# Mutating a nanobody against an archaeal GGDEF domain protein

A leucine on one of the target's helices lies beneath the starting nanobody's third binding loop, CDR3, with a strand phenylalanine nearby. The target is a GGDEF domain-containing protein from a Nitrosopumilaceae archaeon.

Target sequence: MILFKLNFHKNYSDAGIDDKLISEFLTFSVSAFPPSSNFFRVNDNSIAIILAEKLLRDVLPTVKGICDQVGVKKVWLDGMVEDFNINCGLVQFPEMGDKSGELLEKVTKAMSKAVETGPNTSALYESLQL

Starting nanobody: QVQLVESGGGLVRPGGSLRLSCAASGSTSGIDSIGWYRQAPGKQRELVARITSDGTTKYADSVKGRFTISRDNAKNAVYLQMNSLKPEDTAVYYCNALVFSEGFNAYWGQGTQVTVSS

Every structure and every effect on binding described here is a model's presumably reasonable guess, and none has been measured. Residues are numbered sequentially along each chain, not by an antibody scheme.

At the start, binder L98 and F104 rest on that leucine, target L26, while binder A106 meets the phenylalanine, F39. Binder D32 and R50 hydrogen-bond to target S23 and T27, and framework residues Y37 and W108 cover target V30 and S31. Each design is compared with the incumbent, the best design so far.

## What comes of D to S at position 32, L to V at 98 and F to L at 104?

The design is predicted to bind much worse, and the model cannot place it reliably. Binder D32, in CDR1, supplied the hydrogen bond to target S23, while L98 and F104 covered L26. All three replacements are smaller and may fall short of their partners, but their effects cannot be separated.

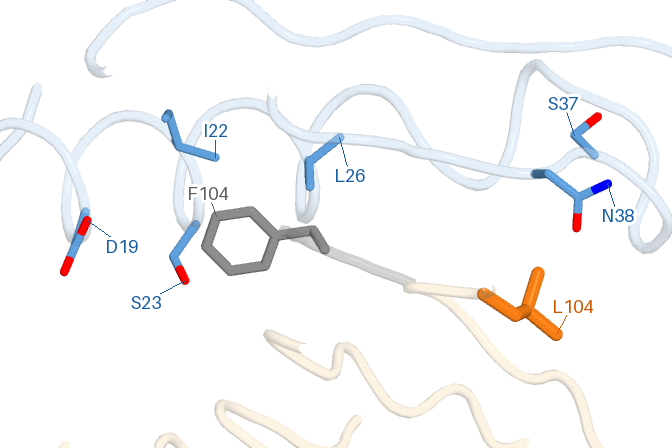
F to L at binder position 104 near target I22, S23 and L26, with the old side chain gray, the new one orange and target residues blue. The close-ups each come from a single predicted structure, whose polar contacts are dashed; only those that persist from model to model count as bonds in the text.

## How does N to D at position 105 fare?

It underperforms in silico. This CDR3 asparagine only grazed target F39, and the aspartate design has no trustworthy pose. A negative charge may be unwelcome beside a nonpolar ring, though so faint a contact explains little.

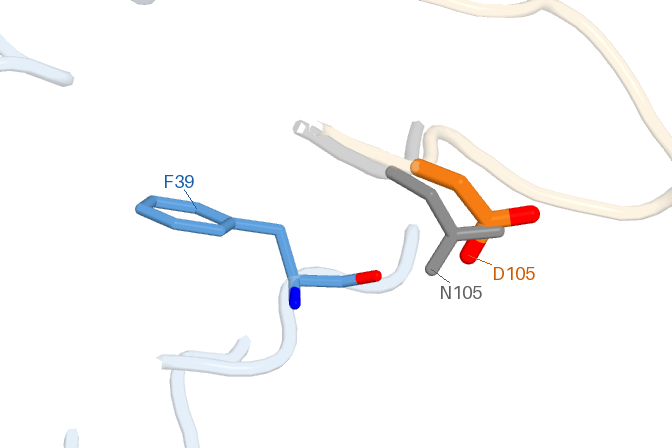
N to D at binder position 105, with target F39.

## What happens with L to W at position 98?

The modelled interface deteriorates sharply. Leucine rested on target L26, whereas tryptophan leaves the nanobody without a dependable placement. Its double ring is perhaps too bulky for the space against the helix.

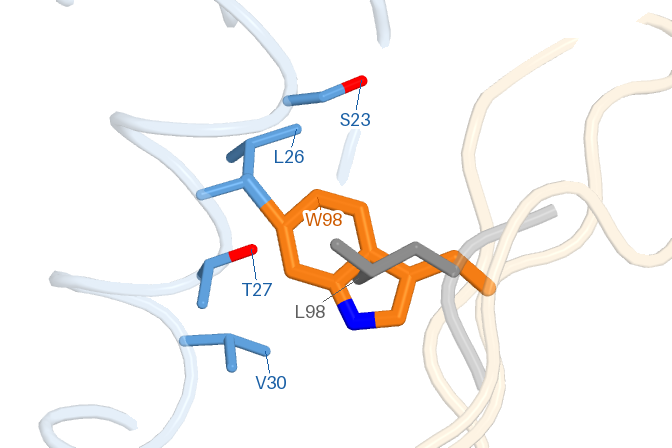
L to W at binder position 98, with target S23, L26, T27 and V30.

## What does R to T at position 50 do?

This design underperforms badly in silico and yields no convincing pose. The CDR2 arginine both lay against target T27 and hydrogen-bonded to it. Threonine is polar too, but probably too short to span the gap.

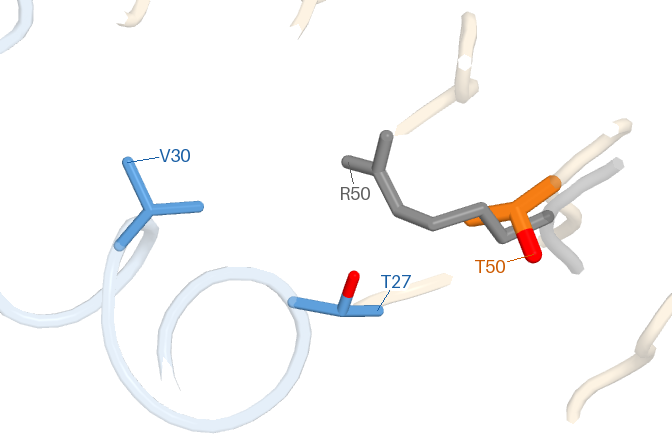
R to T at binder position 50, with target T27 and V30.

## What about L to S at position 98, G to L at 103 and N to F at 105?

Together they are predicted to bind far worse, with no reliable pose. Serine removes the nonpolar side chain that covered target L26. The other CDR3 mutations add bulk where the binder only brushed target R41 and F39. Any of the three could be responsible.

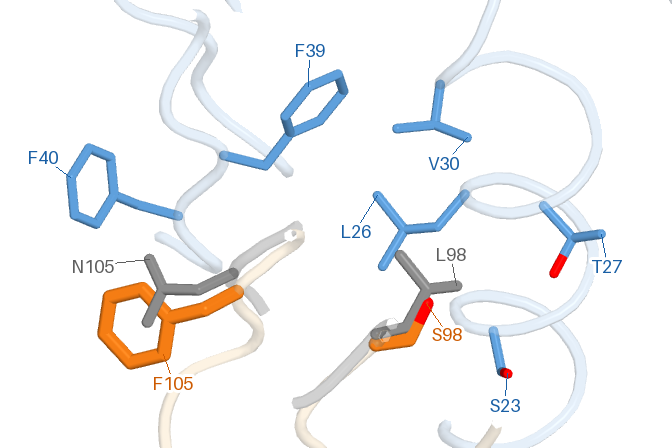
L to S at binder position 98 and N to F at 105, with target L26, T27, F39 and F40.

## Where does F to I at position 104 lead?

The modelled interface improves, and this design replaces the starting nanobody as incumbent. Phenylalanine packed against target L26. Isoleucine keeps that contact and also meets F39, R41 and I47 on the strands. A compact, branched side chain seems to settle between helix and strands more easily than a flat ring.

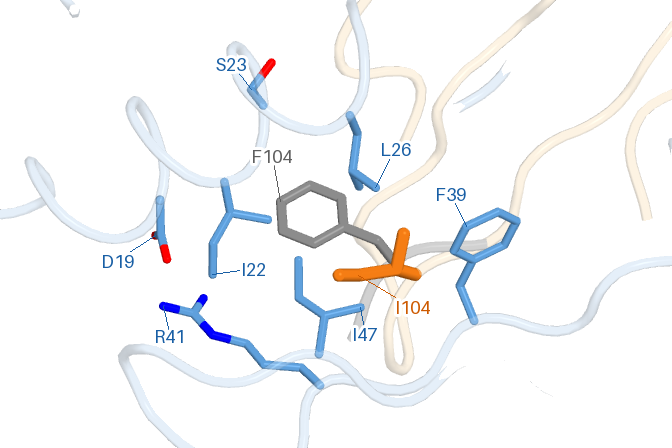
F to I at binder position 104, with target L26, F39, R41 and I47.

## What is the effect of L to F at position 98?

The design performs about the same in silico, so the incumbent keeps its leucine. The ring extends the contact from target L26 to T27 and V30. The contacts do not show why this wider coverage brings no gain.

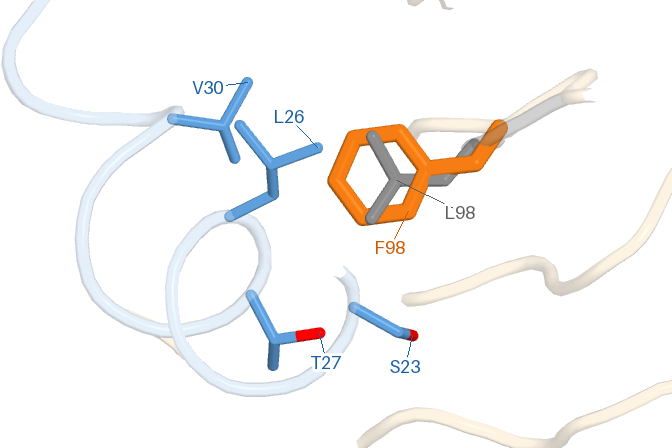
L to F at binder position 98, with target L26, T27 and V30.

## How does A to V at position 106 turn out?

It is predicted to bind better, and V106 joins I104 in the incumbent. Alanine, in CDR3, touched target F39, and valine reaches V30 as well. Its extra methyl groups plausibly fill a small nonpolar gap between strand and helix.

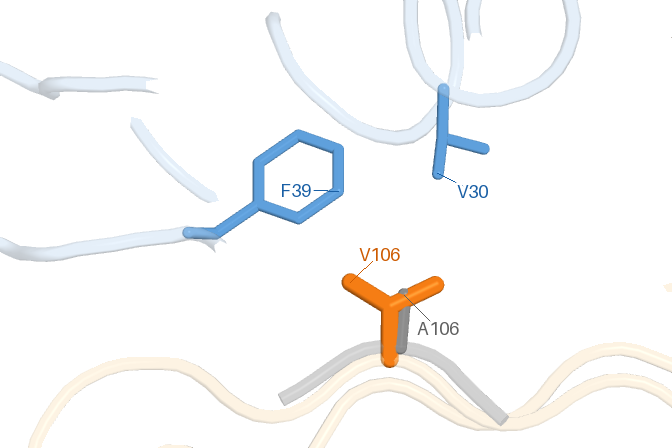
A to V at binder position 106, with target V30 and F39.

## What follows from R to Q at position 50?

The modelled interface deteriorates. Glutamine preserves both the hydrogen bond and the packing with target T27. Elsewhere, however, binder D32 loses its bond to target S23, and binder L98 and F100 come away from L26 and I22 respectively. Arginine's length or charge may help seat the whole nanobody.

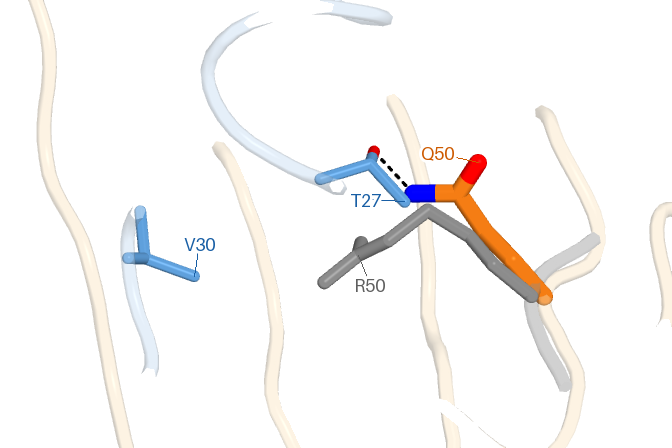
R to Q at binder position 50, with target T27 and V30.

## What does L to H at position 98 bring?

Histidine underperforms leucine in silico, although both lie on target L26. Binder I104 picks up target I22, but binder K58 loses a salt bridge with E24, and W108 leaves S31. A polar ring is probably a poorer partner for the target's leucine.

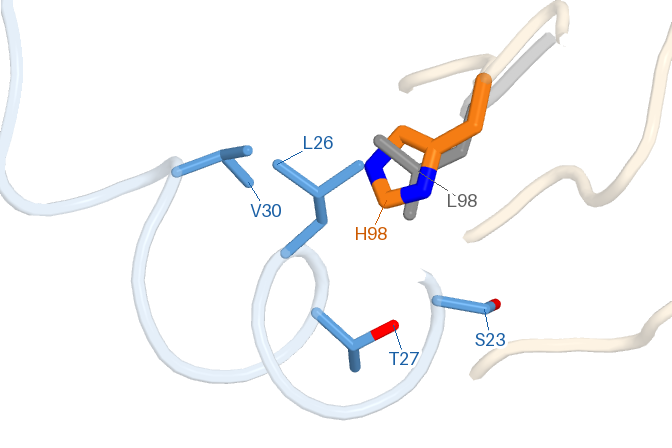
L to H at binder position 98, with target L26, T27 and V30.

## And R to H at position 50?

The design is predicted to bind worse, so arginine stays. Histidine still leans on target T27 but makes no hydrogen bond to it. As with glutamine, binder D32 loses target S23 and binder F100 loses I22, which again suggests that a shorter side chain here disturbs the fit along the helix.

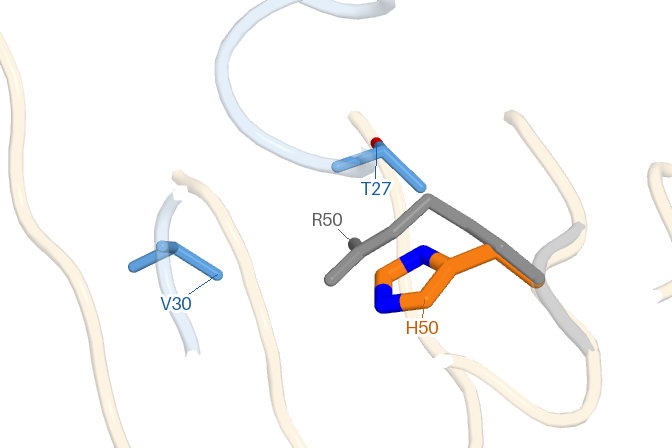
R to H at binder position 50, with target T27 and V30.

## What results from L to N at position 98?

The modelled interface deteriorates greatly. Asparagine remains against target L26, but the loop's contacts shift: binder F100 and I104 both leave L26, and I104 also leaves F39. New contacts, including a backbone hydrogen bond between binder N105 and target F39, do not compensate. A polar amide appears to unsettle this nonpolar cluster.

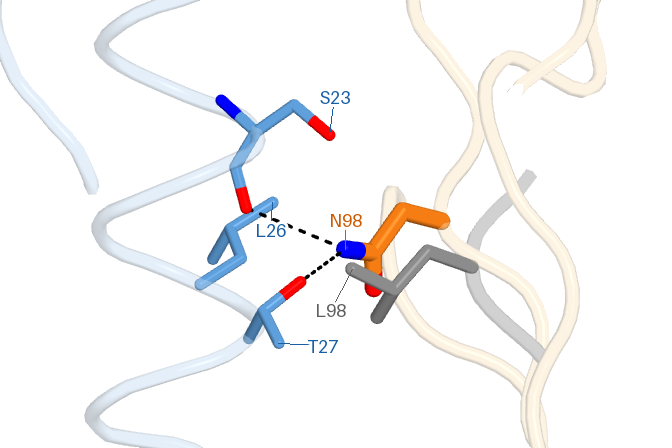
L to N at binder position 98, with target S23, L26 and T27.

## How does L to F at position 98 fare alongside V106?

This time it outperforms the incumbent in silico, and F98 is carried forward. Where leucine met target L26, the ring spreads across S23, L26, T27 and V30. The gain comes even though binder R50 loses its hydrogen bond to T27 and I104 loses L26. Only V106 distinguishes this from the earlier phenylalanine design, so the ring's value may depend on the packing around it.

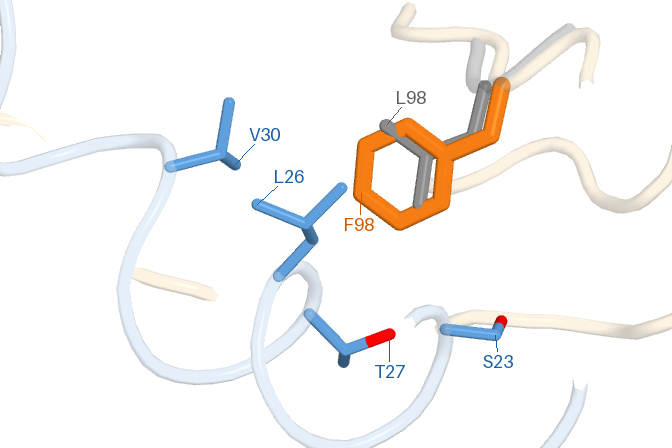
L to F at binder position 98, with target S23, L26, T27 and V30.

## What happens with F to V at position 98?

Valine is predicted to bind worse, and the incumbent keeps F98. In place of the ring's broad contact with the helix, it hardly reaches target L26. Binder I104 returns to L26 without making up the loss. Nonpolar character evidently needs enough size to go with it.

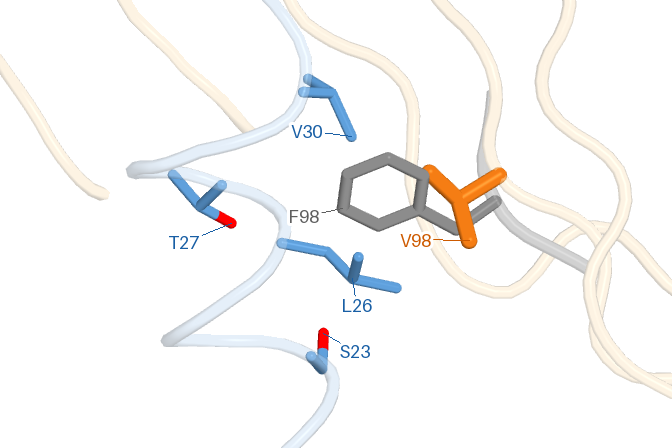
F to V at binder position 98, with target S23, L26, T27 and V30.

## What comes of F to I at position 100, E to S at 102 and G to N at 103?

The modelled interface improves, and all three CDR3 mutations enter the incumbent. I100 retains phenylalanine's contacts with target D19, I22 and S23 but gives up L26. S102 brushes target R41, where glutamate had no steady partner, and N103 touches R41 as lightly as glycine did.

Nearby, binder S101 gains a backbone hydrogen bond to R41, and I104 reaches I22. Binder K58, however, loses its salt bridge with target E24 and sits near the like-charged K73. A better-seated loop could explain the gain, but no single mutation can be credited.

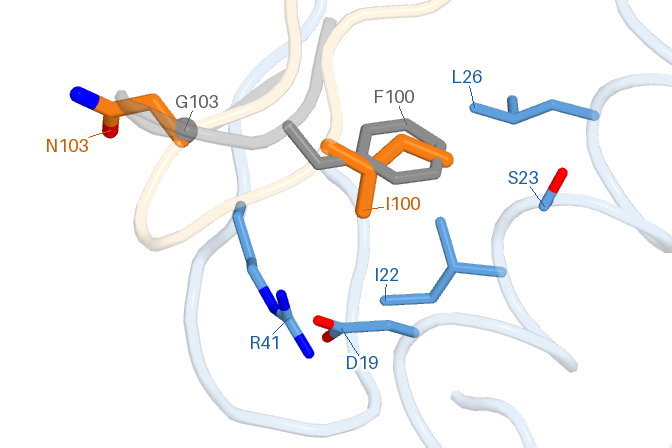
F to I at binder position 100 and G to N at 103, with target D19, I22, S23 and R41.

## What does S to G at position 101 do?

Predicted binding is essentially unchanged, and the incumbent keeps serine. Both residues hydrogen-bond to target R41 through the backbone, which probably explains why the side chain matters little.

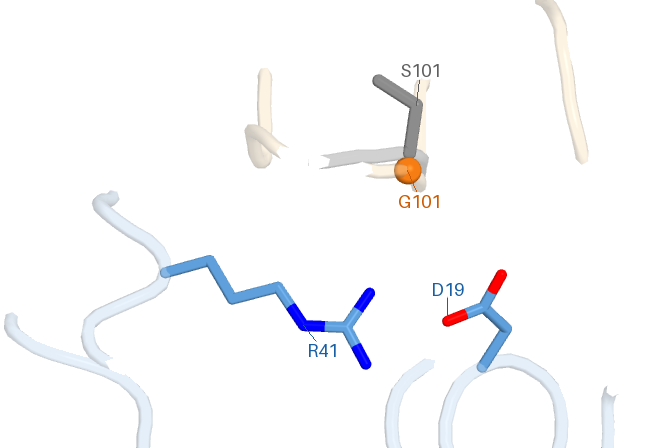
S to G at binder position 101, with target D19 and R41.

## What does this target want from a binder?

The best design carries F98, I100, S102, N103, I104 and V106, all in CDR3. It is predicted to bind far better than the starting nanobody, and its interface is modelled with confidence.

Final nanobody: QVQLVESGGGLVRPGGSLRLSCAASGSTSGIDSIGWYRQAPGKQRELVARITSDGTTKYADSVKGRFTISRDNAKNAVYLQMNSLKPEDTAVYYCNAFVISSNINVYWGQGTQVTVSS

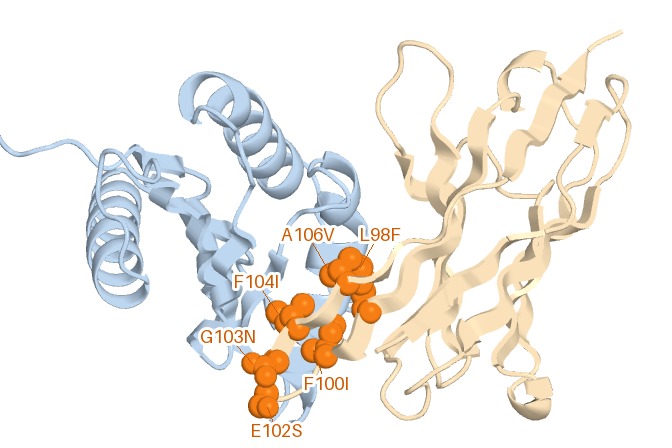
The whole final complex, with the target pale blue, the binder pale orange and the side chains that differ from the start as orange spheres.

The predictions favor well-fitted nonpolar side chains over the target's helix and adjoining strands. At binder position 98 they favor phenylalanine, covering target L26, T27 and V30, once V106 is present. Position 104 suits a branched isoleucine among target I22, F39, R41 and I47, and position 106 a valine against F39. Isoleucine at 100, facing target D19, I22 and S23, is supported only as part of a group, while position 101 contributes through its backbone and accepts serine or glycine.

Around this core, the predictions favor keeping binder R50 against target T27. Binder D32 holds its hydrogen bond to S23, and framework Y37, R45, L47 and W108 cover the stretch from T27 to P35, though none of these was tested alone. The models argue against shorter side chains at position 50, aspartate at 105, and residues at 98 that are polar, as small as valine or as large as tryptophan.